# Edits to a nanobody against a DUF3572 domain-containing protein

The target was a DUF3572 domain-containing protein from Aurantimonadaceae.

Target sequence: MAPEAAESLSIEGLSFLAQNEEEFLRFLALSGLTVGELRQAAQSKAFLAGVLDYILGNEKTLLAFAAHAGVSPDSVGAARSALAPVFGTSD

Starting nanobody, numbered sequentially along the chain: QVQLQESGGGLVQPGSSLRLSCAASGFTIDDYVMAWVRQAPGKGPEWVSSIFIVLGLRWYATSVKGRFSISRDNPSKTLYLQMNSLRPEDSAVYYCARKDLPDGEFDPTYRGQGTQVTVSS

Backbone model:
């Protein structure tokens, strides 16, 4: 998967999570980011990778997002891989 | 000390508009998820709308989407709820509230005294 396509899918993932306040706040809680850190991190590849990691970490969420985005669930995994390894990040 | 003060409620006819205000002190509203919650007599609290300025996000309950608009004033001390096309079922005491992050739980100690909105023909 091309890096631009992976970033585009990640941004769509952020928009998908942001549709529901409760899910979005849960994503933020699991990310460990503070509000101040969000101001600095929101455009980083590390933040976008975290979006996909959250979606991939729950099959129900993954299937719902894949249907929303019109892609296969395997494409979401491919997009995560295409964002390149974020150093020190593990799920 | 965190304080919130709601205002702008009143008695209006169906189809009317009102704008509610929430004056905040002791914190910067841009740093938090801020919410409007309403409570009708004999009912539990109902979430209406939230705003998170840092990411430019706004959320609305299905019952108000397209009619209500949440905003804040620059320099970030006042939260607003613009309510258009009001219906009798919108009648309630309206509270503004601050949510704590990261768990997103509503903390009832961070809300004001409320402002009454009554929509009646």
């Amino acid at each position: 998967m091309a890096p631009e396509a992976a970033e585009s899918l990640s941004i769509e993932g952020l928009s998908f999570l942001a549709q529901n306040e409760e899910e979005f706040l849960r994503f933020l809680a699991l990310s460990g980011l503070t509000v101040g850190e969000l101001r600095q991190a929101a455009q980083s590849k590390a933040f976008l990778a975290g979006v996909l990691d959250y979606i991939l970490g729950n099959e129900k969420t993954l299937l719902a997002f894949a249907a929303h985005a019109g892609v296969s669930p395997d494409s979401v995994g491919a997009a995560r891989s295409a964002l390149a390894p974020v150093f020190g990040t593990s799920d | 000390q965190v304080q919130l003060q709601e205002s702008g409620g009143g008695l209006v006819q169906p189809g009317s508009s009102l704008r509610l205000s929430c004056a905040a002190s002791g914190f910067t509203i841009d740093d938090y998820v801020m919410a409007w919650v309403r409570q009708a007599p004999g009912k539990g609290p109902e979430w209406v709308s939230s705003i998170f300025i840092v990411l430019g996000l706004r959320w609305y309950a299905t019952s108000v989407k397209g009619r209500f608009s949440i905003s804040r004033d620059n320099p970030s001390k006042t939260l607003y709820l613009q309510m258009n096309s009001l219906r009798p079922e919108d009648s309630a005491v309206y509270y503004c509230a601050r949510k704590d992050l990261p768990d997103g739980e509503f903390d009832p100690t961070y809300r004001g005294q409320g402002t009454q909105v009554t929509v009646s023909s």

All structures and changes in binding described here came from computation, not experiment.

## Phe52 to Ile

The first candidate changed Phe52, in the binder's CDR2, to Ile. The aromatic ring had rested against target Phe24, Val35 and Leu38. This candidate ranked far higher and became the parent sequence.

Ile52 kept only the Phe24 contact. Binder Val33 settled against target Leu25 and Ser50 against Glu21, while binder Trp47 lost its hydrogen bond to Glu21 and Asp31 traded a salt bridge with target Arg39 for contact with Gly36. The smaller side chain may have let its neighbours sit closer.

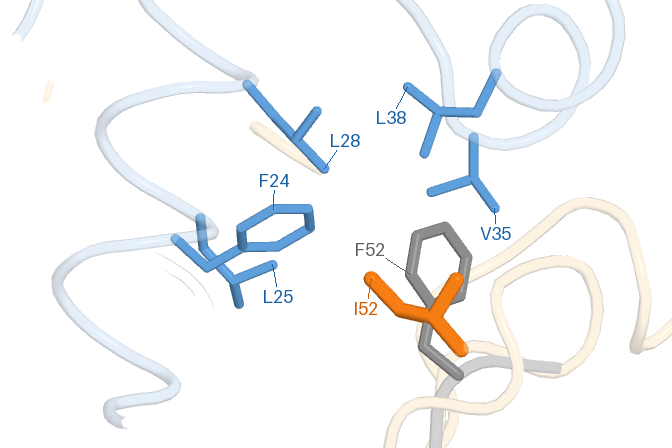
Phe52 to Ile, with the old side chain gray, the new one orange, and target Phe24, Leu25, Leu28, Val35 and Leu38 blue. Throughout, dashed lines are the polar contacts of just the one model drawn; the description keeps to bonds found in a majority of the models.

## Asp30 to Glu, Asp31 to Asn and Val54 to Lys

In CDR1, Asp30 had grazed target Val35 and Asp31 had lain against Gly36, while Val54 in CDR2 had brushed Val35, Leu38 and Arg39. With Glu, Asn and Lys in their places, the candidate was predicted to bind worse and was dropped.

Lys54 made a backbone hydrogen bond to target Arg39 and binder Phe106 reached Glu22, but Glu30 and Asn31 only skimmed the surface. Positive charge beside Arg39 may have been unfavorable, although no edit was isolated.

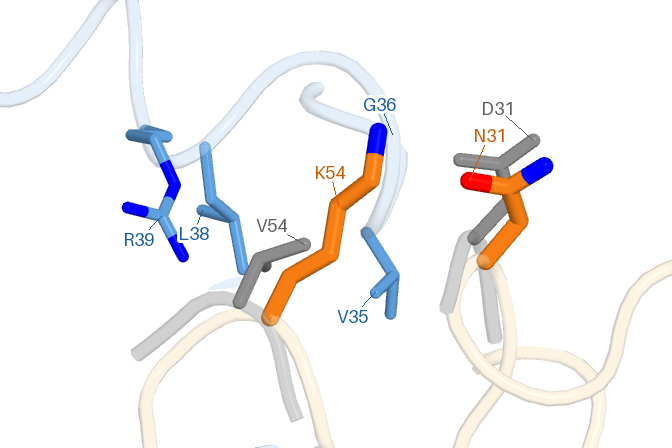
Val54 to Lys and Asp31 to Asn, with target Val35, Gly36, Leu38 and Arg39.

## Tyr32 to His

Tyr32 in CDR1, marginally in contact with target Val35, became His. The edit was predicted to be neutral, and the parent sequence stood. His32 was equally peripheral, which probably explained the tolerance. A new backbone hydrogen bond between binder Val54 and target Arg39 brought no evident gain.

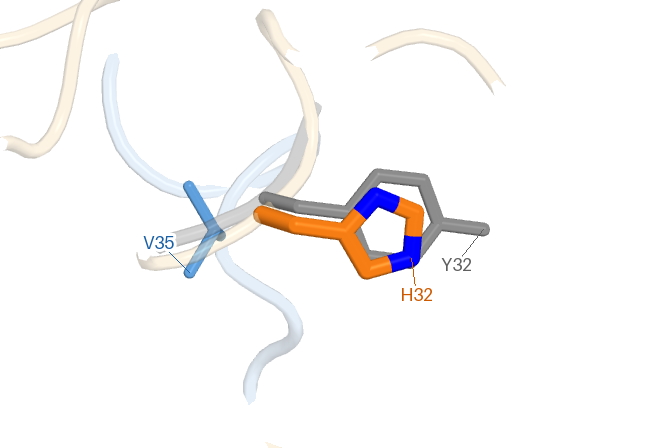
Tyr32 to His, with target Val35.

## Ser50 to Ala

Ser50 in CDR2 had nestled against target Glu21 and hydrogen-bonded to it. Changing it to Ala gave a far poorer predicted binder, which could not be placed reliably on the target. Since Ala is Ser without its hydroxyl, the likely cost was leaving the Glu21 carboxylate short of a partner.

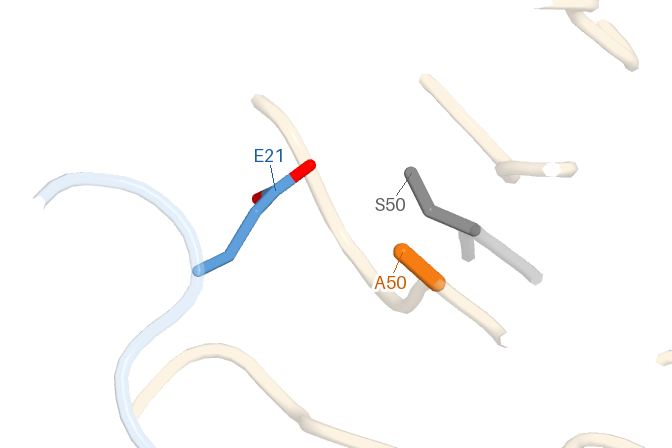
Ser50 to Ala, with target Glu21.

## Ile52 to Arg

Arg replaced Ile52, a CDR2 contact of target Phe24. The candidate ranked far lower, and no dependable model of its complex emerged. A long, charged side chain was presumably hard to bury on this hydrophobic patch.

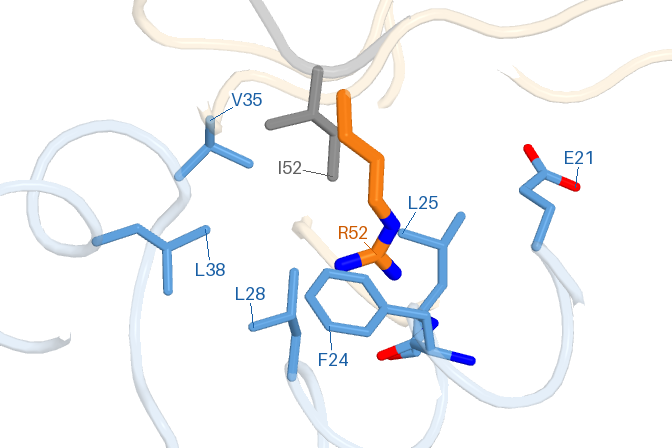
Ile52 to Arg, overlaid on the parent's pose, with target Glu21, Phe24, Leu25, Leu28, Val35 and Leu38.

## Ile52 to Gln

The same Ile52, still against target Phe24 in the parent sequence, was next changed to Gln. Binding was predicted to be much weaker. Gln52 touched target Val35 instead, binder Val33 parted from Leu25, and binder Trp47 and Ser50 no longer packed against Glu21. Taken with Phe and Arg, this suggested that the site suited a compact, nonpolar residue, and Ile stayed.

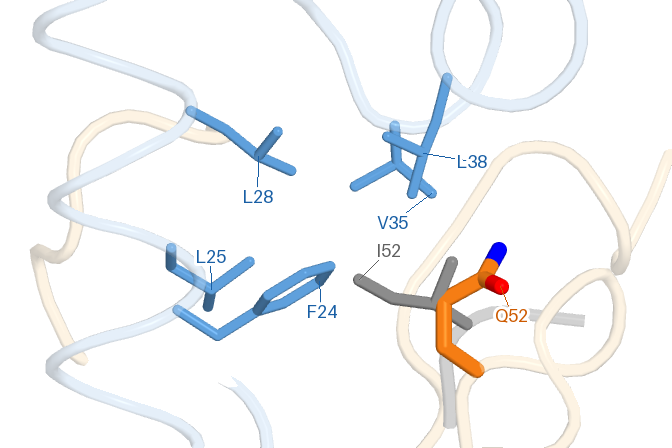
Ile52 to Gln, with target Phe24, Leu25, Leu28, Val35 and Leu38.

## Asp30 to Tyr, Asp31 to Tyr and Phe106 to His

Asp30 and Asp31 in CDR1, beside target Val35 and Gly36 respectively, both became Tyr. Phe106 in CDR3, which had no consistent contact, became His. Together the edits were predicted to be strongly deleterious.

Tyr30 hydrogen-bonded to target Arg39, Tyr31 remained on Gly36, and His106 found no lasting partner. These contacts did not explain the loss.

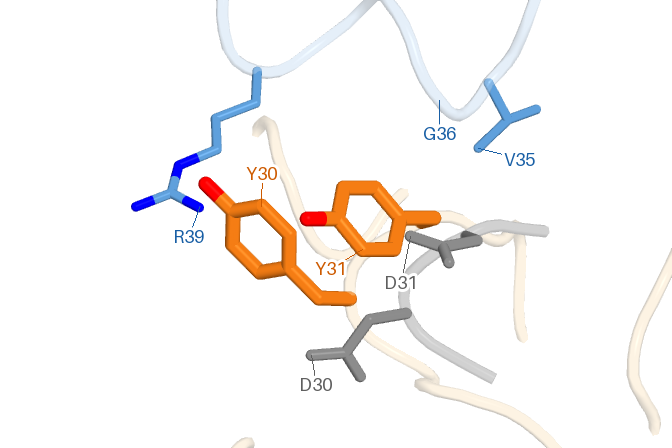
Asp30 to Tyr and Asp31 to Tyr, with target Val35, Gly36 and Arg39.

## Leu101 to Ile

Leu101 in CDR3, which had leaned on target Leu25 and Leu28, became its isomer Ile. The candidate ranked level with the parent sequence and was not adopted. Ile101 met target Leu28, Ala29 and Val35, apparently exchanging one stretch of nonpolar surface for an equivalent one.

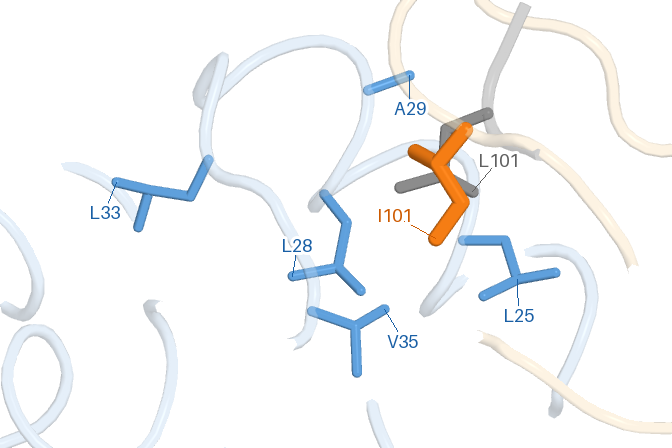
Leu101 to Ile, with target Leu25, Leu28, Ala29, Leu33 and Val35.

## Val33 to Tyr, Leu55 to Asp and Leu57 to Val

Val33 in CDR1 had touched target Leu25. In CDR2, Leu55 had covered target Phe24 and Leu38, and Leu57 had covered Ala18 and Phe24. Their replacement by Tyr, Asp and Val produced a candidate predicted to bind far worse, with no trustworthy bound arrangement. Crowding at 33, charge against nonpolar surface at 55 or shorter reach at 57 could each have contributed.

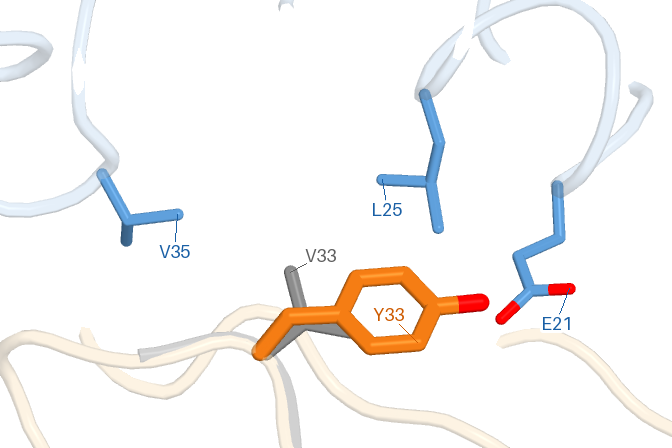
Val33 to Tyr, overlaid on the parent's pose, with target Glu21, Leu25 and Val35.

## Asp31 to Val, Leu55 to Val and Leu57 to Met

Binder Asp31, on target Gly36, became Val, while the CDR2 leucines that shared target Phe24 became Val55 and Met57. This candidate ranked lower than the parent sequence.

Val31 stayed on Gly36, and binder Val54 gained a backbone hydrogen bond to target Arg39. Val55 touched target Leu38 and Arg39 but no longer Phe24, and Met57 kept Phe24 but not Ala18. Thinner cover around Ala18 and Phe24 was a plausible cause.

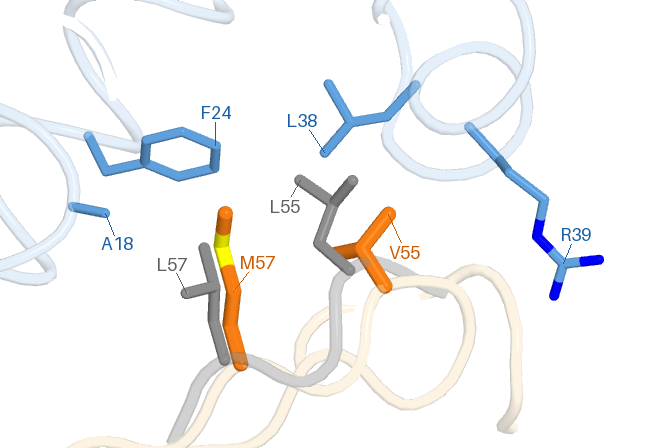
Leu55 to Val and Leu57 to Met, with target Ala18, Phe24, Leu38 and Arg39.

## Asp31 to Glu, Val33 to Thr and Leu55 to Tyr

Here Glu replaced binder Asp31 at target Gly36, Thr replaced Val33 at Leu25, and Tyr replaced Leu55 at Phe24 and Leu38. The result was a much poorer predicted binder whose position on the target was uncertain. A hydroxyl facing Leu25 or a bulky ring at 55 may have disturbed the hydrophobic packing, but the effects could not be separated.

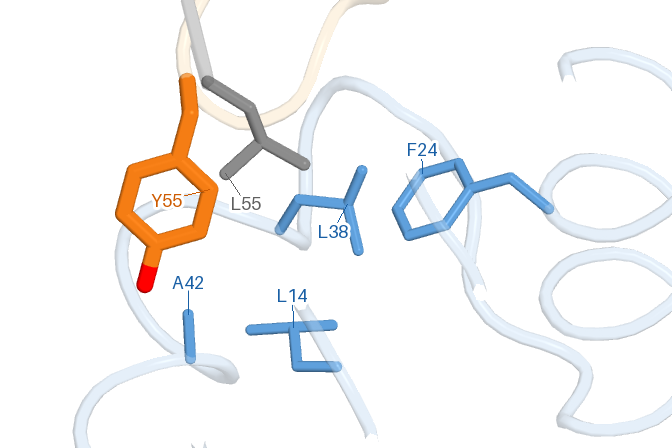
Leu55 to Tyr, overlaid on the parent's pose, with target Leu14, Phe24, Leu38 and Ala42.

## Asp31 to Glu, Tyr32 to His and Leu55 to Met

Binder Asp31, on target Gly36, again became Glu. This time Tyr32, near target Val35, became His, and Leu55, on target Phe24 and Leu38, became Met. The candidate was predicted to bind more tightly, and all three edits passed into the parent sequence.

Glu31 and His32 kept their predecessors' contacts and Met55 retained only Leu38, so the contacts offered no clear reason. His32 had been neutral alone, which pointed toward Glu31, the flexible Met55 or the combination.

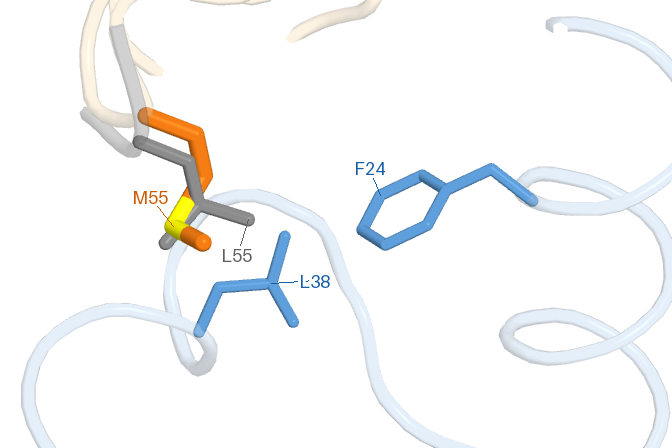
Leu55 to Met, with target Phe24 and Leu38.

## Asp107 to Arg

Asp107 in CDR3 had no persistent contact with the target. Reversing its charge with Arg was predicted to be beneficial, and this candidate became the parent sequence.

Arg107 also stayed clear of the target, but binder Phe106 moved onto target Leu28 as Leu101 left Leu25 and Leu28. The edit may have acted indirectly, by reshaping the loop or by complementing the target's net negative charge.

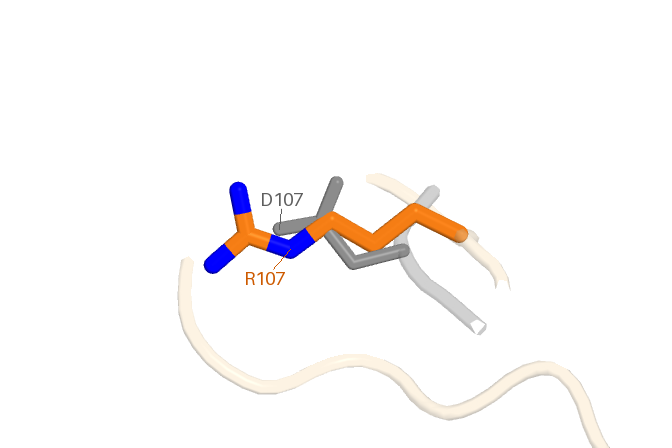
Asp107 to Arg, with no target residue near enough to show.

## Val33 to Trp

Val33 in CDR1, seated against target Leu25, was enlarged to Trp. The candidate was predicted to bind far more weakly.

Trp33 hydrogen-bonded to target Glu21 and spread across Glu21, Phe24, Leu25, Leu28 and Val35. However, binder Ser50 lost its packing against Glu21, Phe106 left Leu28, and Leu101 slid from Ala29 back to Leu25 and Leu28. The indole probably won its contacts by displacing better-placed neighbours.

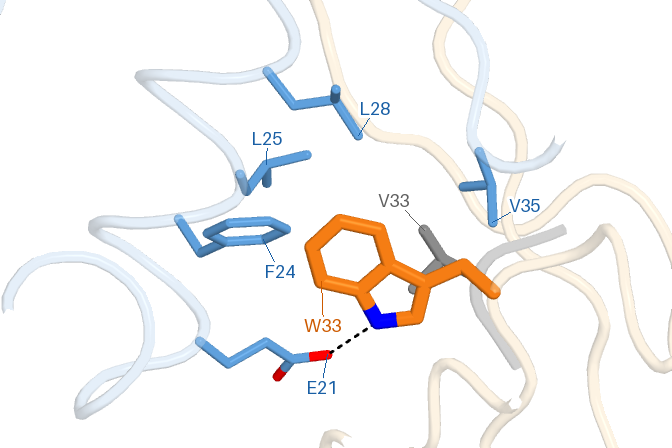
Val33 to Trp, with target Glu21, Phe24, Leu25, Leu28 and Val35.

## Pro108 to Ile

Pro108 in CDR3, without a regular partner on the target, became Ile. The ranking was essentially unchanged, and Pro was retained. Ile108 likewise lay off the interface, suggesting that the proline ring was not needed to position the loop.

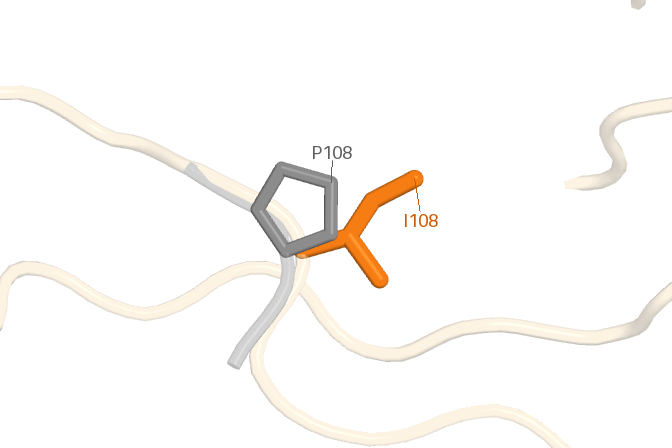
Pro108 to Ile, with no target residue near enough to show.

## Asp30 to Lys

Asp30 in CDR1, only just within reach of target Val35, became Lys. This charge reversal was predicted to be neutral and was not carried forward. Lys30 made the same glancing contact, so charge seemed to matter little at this edge.

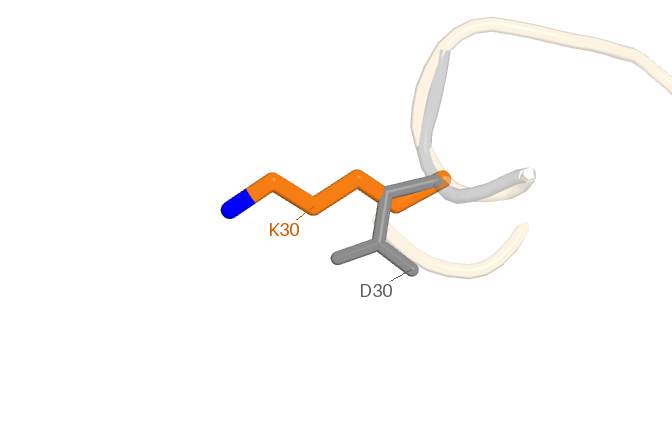
Asp30 to Lys, with no target residue near enough to show.

## Gly104 to His

Gly104 in CDR3, which had brushed target Ala29, became His. The candidate ranked far below the parent sequence.

His104 made no stable contact. Binder Met55 gained target Ala42 and Leu101 shifted from Ala29 to Leu28, while binder Val54 lost Val35 and Phe106 lost Leu28. Glycine allows backbone angles that other residues resist, and the loop may have depended on that freedom.

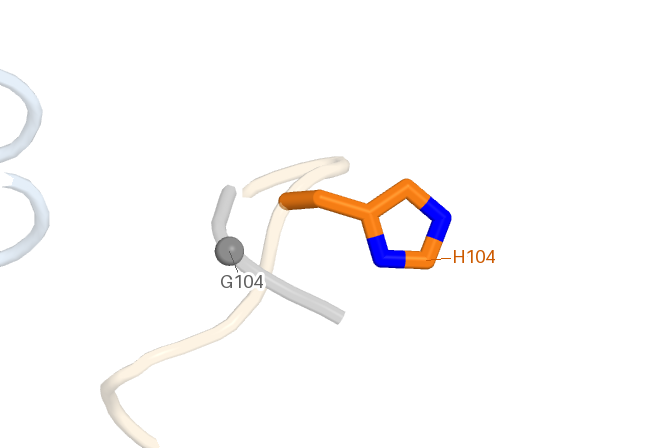
Gly104 to His, with no target residue near enough to show.

## His32 to Ile

His32 in CDR1, lightly touching target Val35, became Ile. The edit was predicted to be deleterious. Ile32 touched Val35 just as lightly, but binder Val54 lost its packing there. Since Tyr and His had ranked alike, a flat ring may have supported the neighbouring loops better than a β-branched chain.

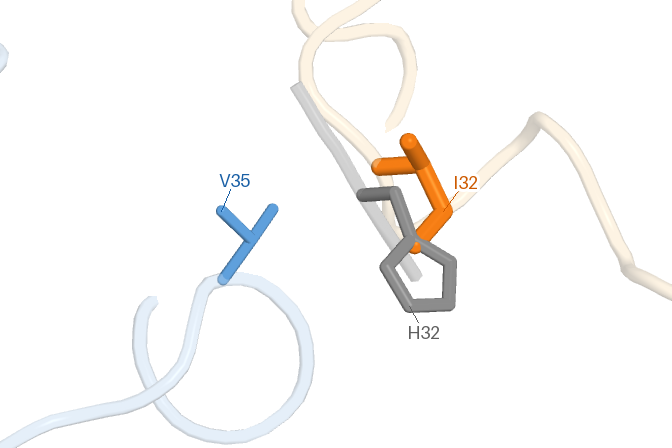
His32 to Ile, with target Val35.

## The resulting sequence and what the predictions favored

The highest-ranked design carried Asp31 to Glu, Tyr32 to His, Phe52 to Ile, Leu55 to Met and Asp107 to Arg. It was predicted to bind far better than the start, and its interface was modelled with confidence.

Final sequence: QVQLQESGGGLVQPGSSLRLSCAASGFTIDEHVMAWVRQAPGKGPEWVSSIIIVMGLRWYATSVKGRFSISRDNPSKTLYLQMNSLRPEDSAVYYCARKDLPDGEFRPTYRGQGTQVTVSS

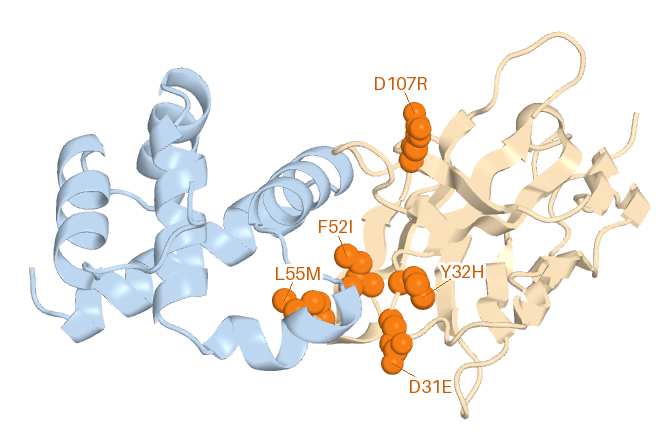
The whole final complex, with the target pale blue, the binder pale orange and side chains that differ from the start as orange spheres.

The predictions favored a binder that gave target Glu21 polar partners and covered the adjacent hydrophobic helices without crowding them. Glu21 received a hydrogen bond from binder Ser50 and a salt bridge from Lys99, with Trp47 and Trp59 packed alongside. Trp59 also hydrogen-bonded to the backbone of target Ala18. Of these binder residues only Ser50 was varied, and its hydroxyl appeared essential.

On the hydrophobic surface, the predictions favored moderately sized nonpolar side chains: binder Val33 on target Leu25, Ile52 and Leu57 on Phe24, Val54 on Val35, and Met55 on Leu38. In CDR3, Leu101 and Phe106 together covered target Leu25, Leu28 and Ala29. Outside this core, Gly at binder position 104, Arg over Asp at 107 and a ring at 32 were preferred, while positions 30 and 108 tolerated the single edits tried.

The changes to avoid were charge, polarity or an aromatic ring at binder position 52, bulk at 33 or 104, and loss of the hydroxyl at 50. Added contacts were a poor guide to predicted binding when they came at the expense of neighbouring residues.